Researcher: The target is a type II toxin-antitoxin system RelE/ParE family toxin from Longimicrobium sp., or possibly one domain of it. Its sequence is: MDDSVKVLTSPWYMLELRALPRDHQDQIQRKLIAFAAKGWSAAMADQTVKHLQDGIYELRVLAHGPAFRLLFFVVPGRRPRLIVVTTCAAKSLTLKRRLLDAEIRRAKGRRTAWMENDKKDEEGTDER

The starting design, a 63-residue minibinder, is: MIEIIFMHGGKVTVYDTDGNEPADEKEAKRVLRKHLRLMGYDPKEVKKMSLKELKKALRKLFQ

Here is the predicted structure of the unmutated complex.
Amino acid sequence: MDDSVKVLTSPWYMLELRALPRDHQDQIQRKLIAFAAKGWSAAMADQTVKHLQDGIYELRVLAHGPAFRLLFFVVPGRRPRLIVVTTCAAKSLTLKRRLLDAEIRRAKGRRTAWMENDKKDEEGTDER
Amino acid sequence: MIEIIFMHGGKVTVYDTDGNEPADEKEAKRVLRKHLRLMGYDPKEVKKMSLKELKKALRKLFQ
Repeated sequence: MDDSVKVLTSPWYMLELRALPRDHQDQIQRKLIAFAAKGWSAAMADQTVKHLQDGIYELRVLAHGPAFRLLFFVVPGRRPRLIVVTTCAAKSLTLKRRLLDAEIRRAKGRRTAWMENDKKDEEGTDER
Repeated sequence: MIEIIFMHGGKVTVYDTDGNEPADEKEAKRVLRKHLRLMGYDPKEVKKMSLKELKKALRKLFQ
């Protein structure tokens, strides 16, 4: 079974990541690379990665003190499995559920934009 | 093969899934162009940009 995971970042994720202290940025990147190395089945089994809603997933990152949530989606039909990280958010112990729901909706919108742009790249019809 | 864009100390680096750098220049430019297009840049304009110019534009966008 090929459990490999191919990971892409997105510009929205990078903007959110860039707003964090540098050591947190480094920790988050290391965890993303570690997820790709671990593979899909192992990450799901140990709850490093969880499905949230409608194909939006969460990768948990524990930093020294704060926790972060990376939201991502899976691009259909790609081998090896391709994910796109749309969102990086701090996870608060007191964060209300409607705030999480808002982040999920944002991730869905980013997925739509990414997929529409990706179809242009995949077809090779990016006119000059 | 994986294209992770990471900004560290003002540098833009494109990594593969194994954490090795670089994606070759052609792939790095493709990924950076996609990022700029998603942020509203004109496709015709980004297609003309060198790797150095693409990285510079991305850094400015994230400041």

Which site are we discussing?

Modeller: The target's N-terminal strand, V5 to L8, the loop after it and the neighbouring helices. Every structure and binding outcome here is a computational prediction, not an assay result.

Researcher: How does the binder mutant M1->N/I4->R/K34->R compare with the start in predicted affinity?

Modeller: The start has no reliable placement, so the old residues have no assignable contacts. The mutant is predicted to outperform it by far and becomes the working design. Binder N1 pairs backbones with target V7 and R34 rests against target W114, while R4 finds no steady partner. Those anchors may settle the binder, but no mutation can be credited separately.

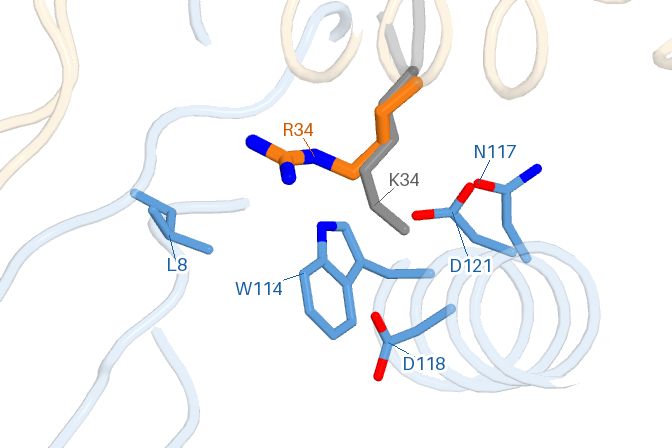
Binder K34->R near target W114, N117 and D118, with the old side chain gray, the new one orange and target residues blue. Here and below, any dashes link polar atoms that lie close in one sampled model; the text follows the consensus of the predictions, so the two can differ.

Researcher: Is it predicted to be a worse binder after I2->V?

Modeller: Binder I2, in a loop, touches target V7, L32 and I33. No, the mutant is predicted to bind better, and it is carried forward. Valine keeps those partners, while binder E3 gains hydrogen bonds to target T9 and binder D18 a salt bridge to target K6. The smaller side chain may let the adjoining strand seat more comfortably.

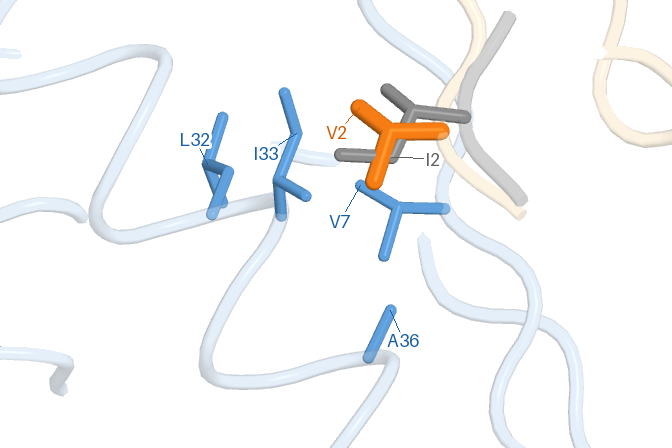
Binder I2->V beside target V7, L32 and I33.

Researcher: Is modelled binding worse or better with E3->W/R34->Y?

Modeller: E3, in the binder's first strand, pairs with target V7, touches L8 and hydrogen-bonds to T9. R34, in its first helix, meets target W114. Modelled binding is far worse, with no dependable placement. Bulky rings may fit poorly here, though either mutation could be responsible.

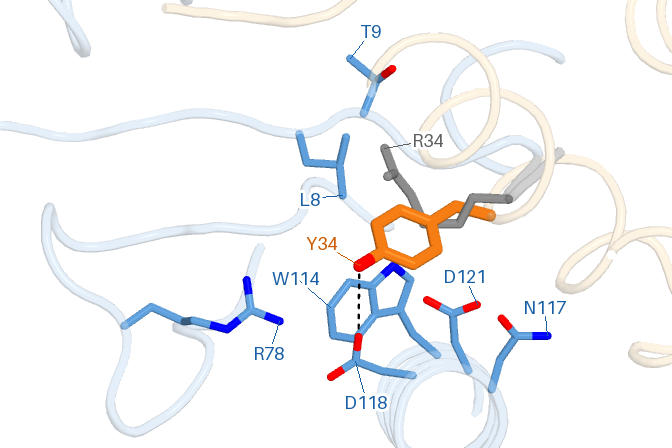
Binder R34->Y near target L8, W114 and D118.

Researcher: Does V2->I/R34->K/F62->M improve predicted binding?

Modeller: Binder V2 touches target V7, L32 and I33, and R34 touches target W114. F62, in the binder's third helix, covers target P11, M14, L15 and R18. No, the prediction is a large regression. I2 loses target I33, M62 misses target R18, and binder E3 loses its bonds to target T9. K34 adds a salt bridge to target D118, which apparently cannot compensate.

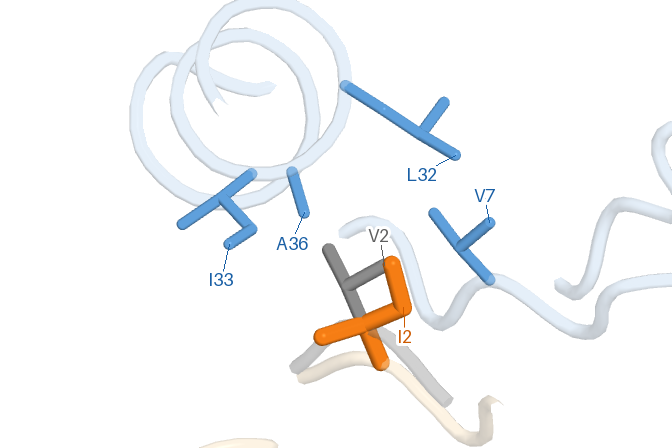
Binder V2->I beside target V7, L32 and I33.

Researcher: How does I5->V/T17->V/R37->V compare with the working design?

Modeller: Binder I5, on the first strand, touches target M14, and loop residue T17 touches target K6. From the first helix, R37 hydrogen-bonds to target N117 and forms a salt bridge with D121. Predicted affinity falls far short, and the placement becomes uncertain. Valine cannot supply arginine's polar contacts, a plausible cost, but the other mutations may contribute.

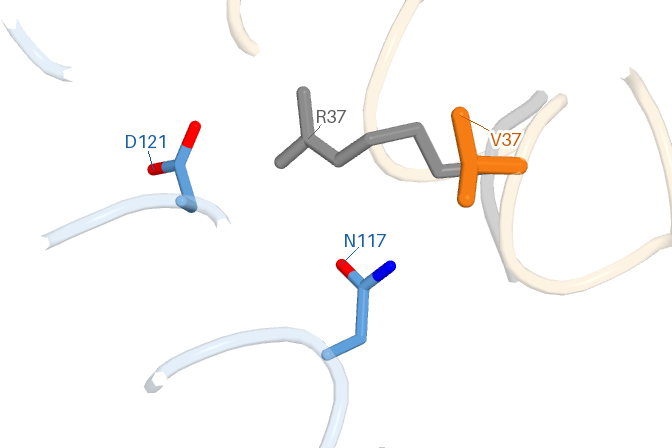
Binder R37->V with target N117 and D121.

Researcher: Is binding expected to be worse after H35->I/L38->V/F62->V?

Modeller: In the binder's first helix, H35 contacts target T9, S10 and P11, and L38 nestles among target P11, W12, W114 and N117. Binder F62 also reaches P11. Yes, expected binding is far worse, with no convincing complex. Shrinking two hydrophobic side chains may leave the surface around target P11 poorly covered.

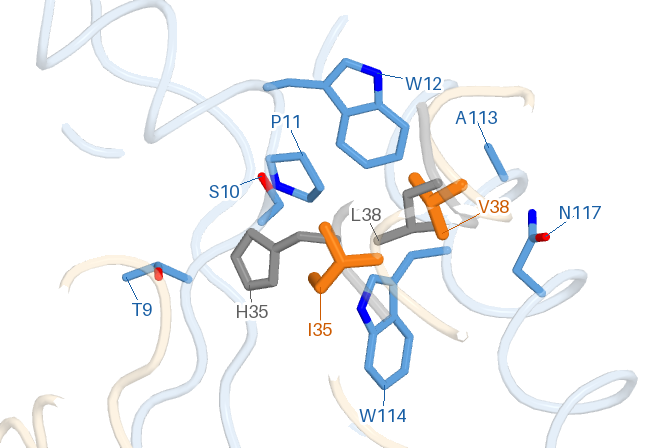
Binder L38->V and H35->I near target T9, P11, W12 and W114.

Researcher: Is computed binding worse or better with R4->Q/R34->K/K47->R?

Modeller: Binder R4, on the first strand, grazes target Q29 and I33, R34 meets target W114, and K47, in the second helix, brushes the target's C-terminal tail. Computed binding is far worse. These look like mild substitutions, and without a reliable placement the contacts offer no explanation.

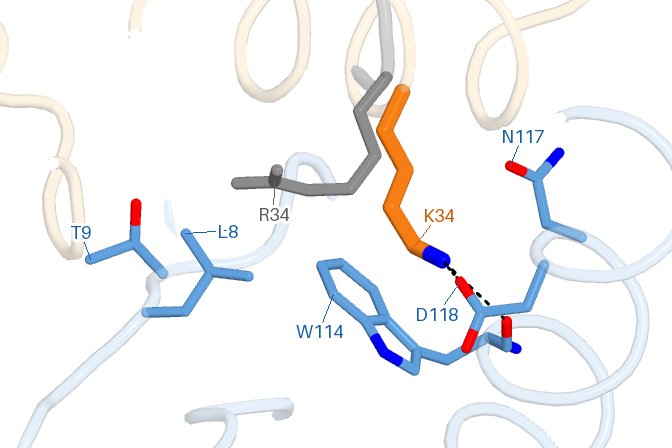
Binder R34->K near target W114, N117 and D118.

Researcher: Does F62->Y represent a predicted improvement?

Modeller: Binder F62 lies against target P11, M14, L15 and R18. No, predicted binding regresses. Tyrosine keeps those partners and hydrogen-bonds to the P11 backbone, while the bonds from binder E3 and H35 to target T9 rearrange. Accommodating a hydroxyl on this largely nonpolar patch may cost more than the new bond returns.

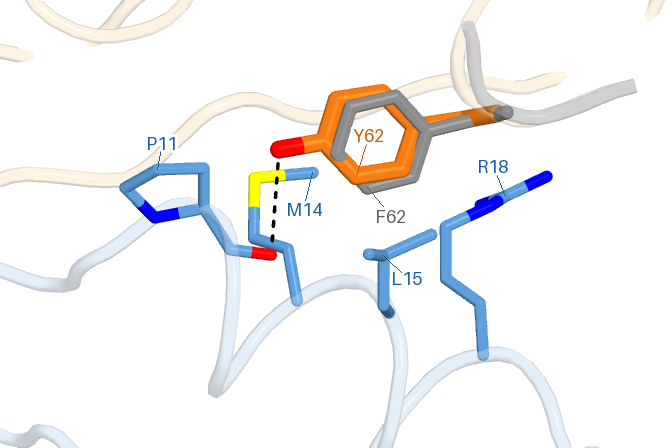
Binder F62->Y with target P11, M14, L15 and R18.

Researcher: How does R34->K alone compare with the working design?

Modeller: Binder R34 leans on target W114. The mutant falls short in predicted affinity. Lysine only skims target L8, W114 and N117, and binder H35 loses its hydrogen bond to target T9. Since the charge is unchanged, arginine's reach and flat guanidinium group probably suit the tryptophan better.

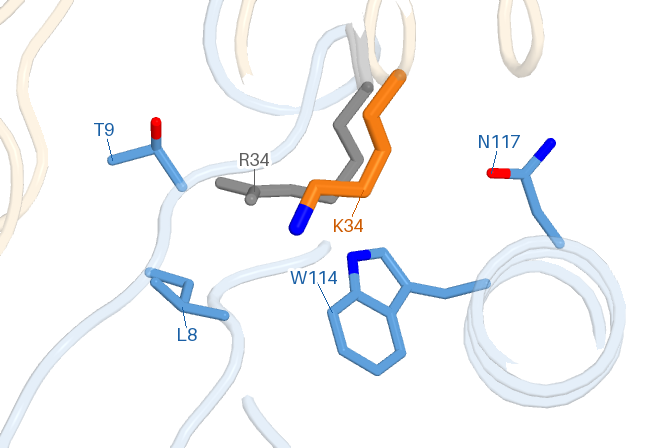
Binder R34->K near target L8, W114 and N117.

Researcher: Is modelled binding worse after E3->R?

Modeller: Binder E3 runs alongside target V7, L8 and T9. Yes, modelled binding is far worse, and no trustworthy placement remains. Arginine could in principle make the same backbone pairing, so the side chain seems to matter, perhaps through glutamate's charge or its ability to accept hydrogen bonds.

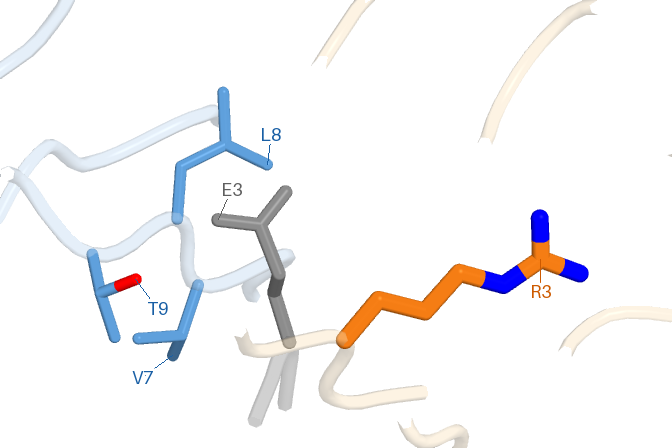
Binder E3->R beside target V7, L8 and T9.

Researcher: Is predicted binding worse or better with R4->E?

Modeller: Binder R4 makes only glancing contact with target Q29 and I33. The prediction is far worse. E4 now touches target T9, while binder E3 and H35 lose their hydrogen bonds to it. Reversing the charge may disturb how the strand sits.

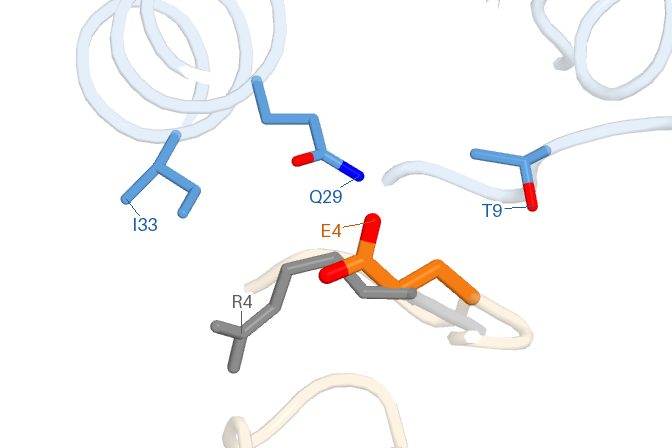
Binder R4->E near target T9, Q29 and I33.

Researcher: Does R4->F improve computed binding?

Modeller: This replaces the same arginine at the fringe of target Q29 and I33. No, computed binding regresses sharply, leaving no credible complex. A positive or long polar side chain may be needed, though arginine's sparse contacts do not explain why.

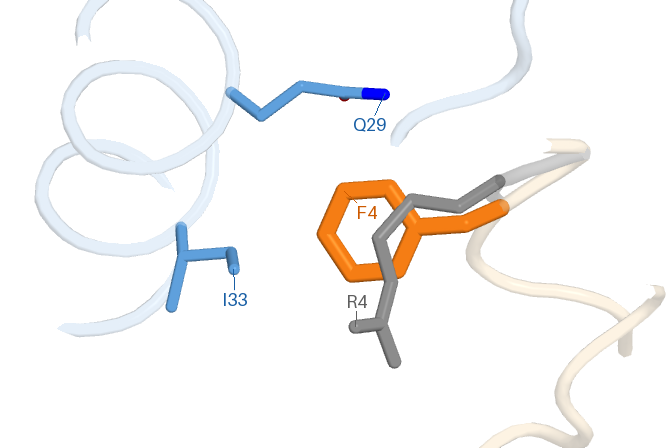
Binder R4->F, laid onto the working design's pose, near target Q29 and I33.

Researcher: How does E3->V/K47->Y/F62->V compare with the working design?

Modeller: Binder E3 bonds to target V7 and T9, K47 hardly reaches the target's tail, and F62 covers the patch around target M14. Expected affinity falls far short, with the placement unresolved. Losing both the glutamate and the large hydrophobic side chain could explain this, but their effects cannot be separated.

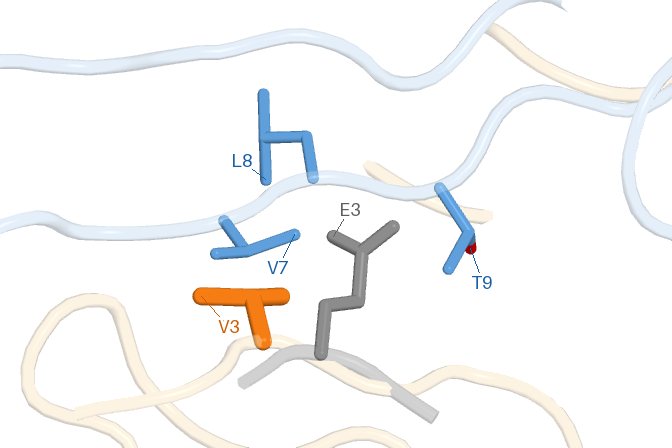
Binder E3->V beside target V7, L8 and T9.

Researcher: Is it predicted to be a worse binder after F6->E/F62->M?

Modeller: Binder F6, on the first strand, just brushes target Q29, while F62 touches target P11, M14, L15 and R18. No, it is predicted to bind better and becomes the working design. E6 stays peripheral, and M62 keeps those partners except R18. Binder M7 gains target M14, E3 now bonds to target T9 through its own backbone, and H35 loses its T9 bond. Flexible methionine may allow closer strand pairing, but it also appeared in a much poorer mutant, and E6 could be responsible.

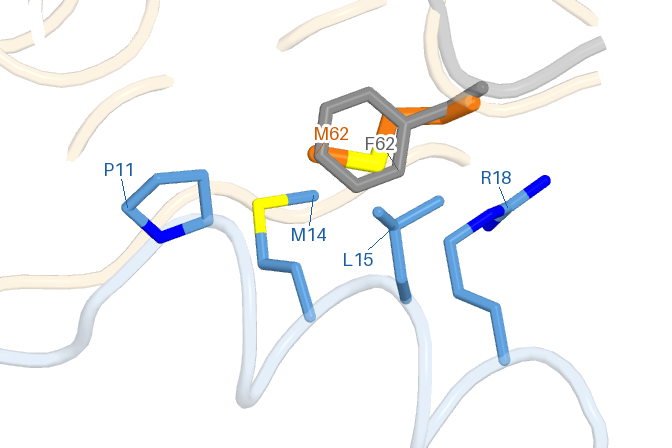
Binder F62->M with target P11, M14, L15 and R18.

Researcher: Is modelled binding worse or better with M39->L?

Modeller: M39, in the binder's first helix, spans target P11 and L15. Modelled binding is worse. Leucine keeps only P11, although binder M62 gains target R18. The branched side chain probably lacks methionine's reach to L15.

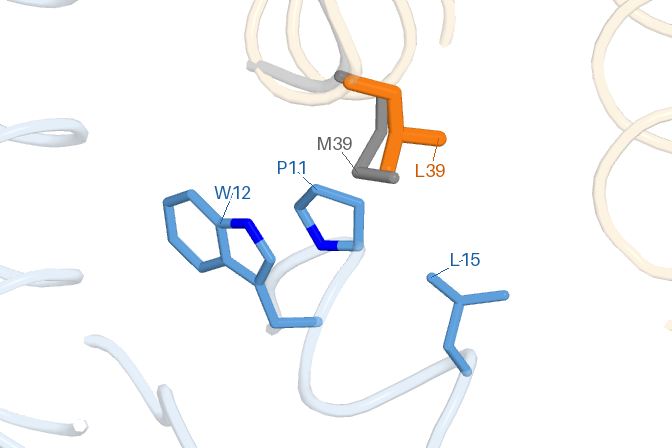
Binder M39->L near target P11, W12 and L15.

Researcher: Does V2->S/M62->D represent a predicted improvement?

Modeller: Binder V2 sits against target V7, L32 and I33, and M62 against target P11, M14 and L15. No, predicted binding regresses. S2 retains only V7, and D62 trades the hydrophobic contacts for a salt bridge to target R18. Binder N1 loses its hydrogen bond to target K6, and E3 its backbone pairing with target T9. The lost nonpolar packing probably outweighs the new charge pair.

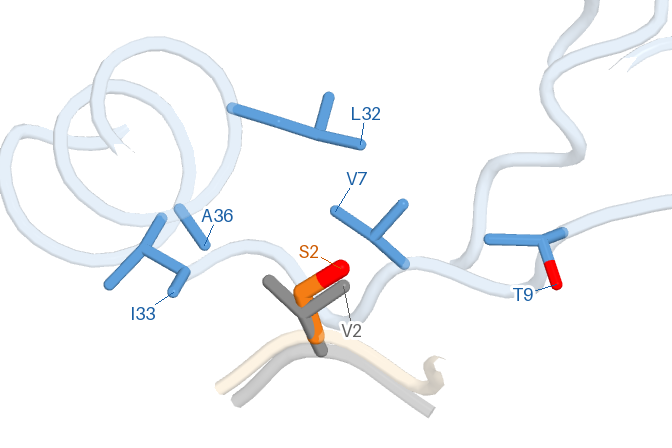
Binder V2->S beside target V7, L32 and I33.

Researcher: Which design is best overall?

Modeller: The one carrying M1->N/I2->V/I4->R/F6->E/K34->R/F62->M. It has a confidently modelled interface and is predicted to bind far better than the start. Its sequence is: NVERIEMHGGKVTVYDTDGNEPADEKEAKRVLRRHLRLMGYDPKEVKKMSLKELKKALRKLMQ

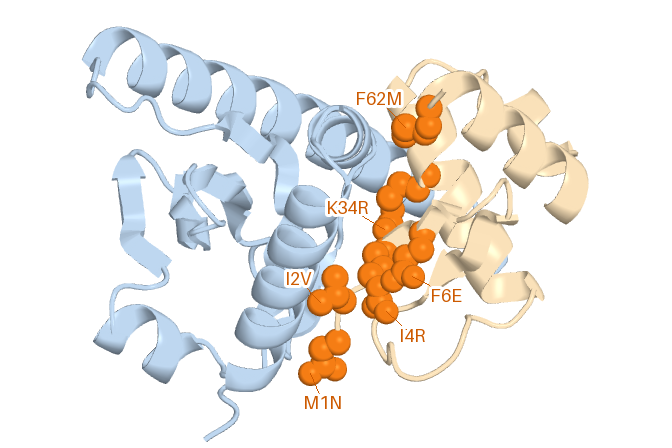
The final complex, with the target pale blue, the binder pale orange and side chains that differ from the start as orange spheres.

Researcher: What does this target want from a binder?

Modeller: The predictions favor backbone pairing from binder N1 and E3 along target V7 to T9, with glutamate at position 3 and a small hydrophobic valine at 2 facing target V7, L32 and I33. They also favor nonpolar cover around target P11, M14 and L15, supplied by binder I5, M7, L38, a long methionine at 39, and methionine or phenylalanine at 62. Arginine is preferred at 34, against target W114, and at 4, for unclear reasons. Binder H35 beside target P11, T17 on target K6 and R37 reaching target N117 and D121 look worth keeping, though each changed only alongside other mutations.

The predictions argue against reversing the charge at binder positions 3 or 4, shortening 34 or 39, and putting polar groups at 2 or 62. An added hydrogen bond or salt bridge is not enough reason to accept a mutation that disturbs the surrounding fit.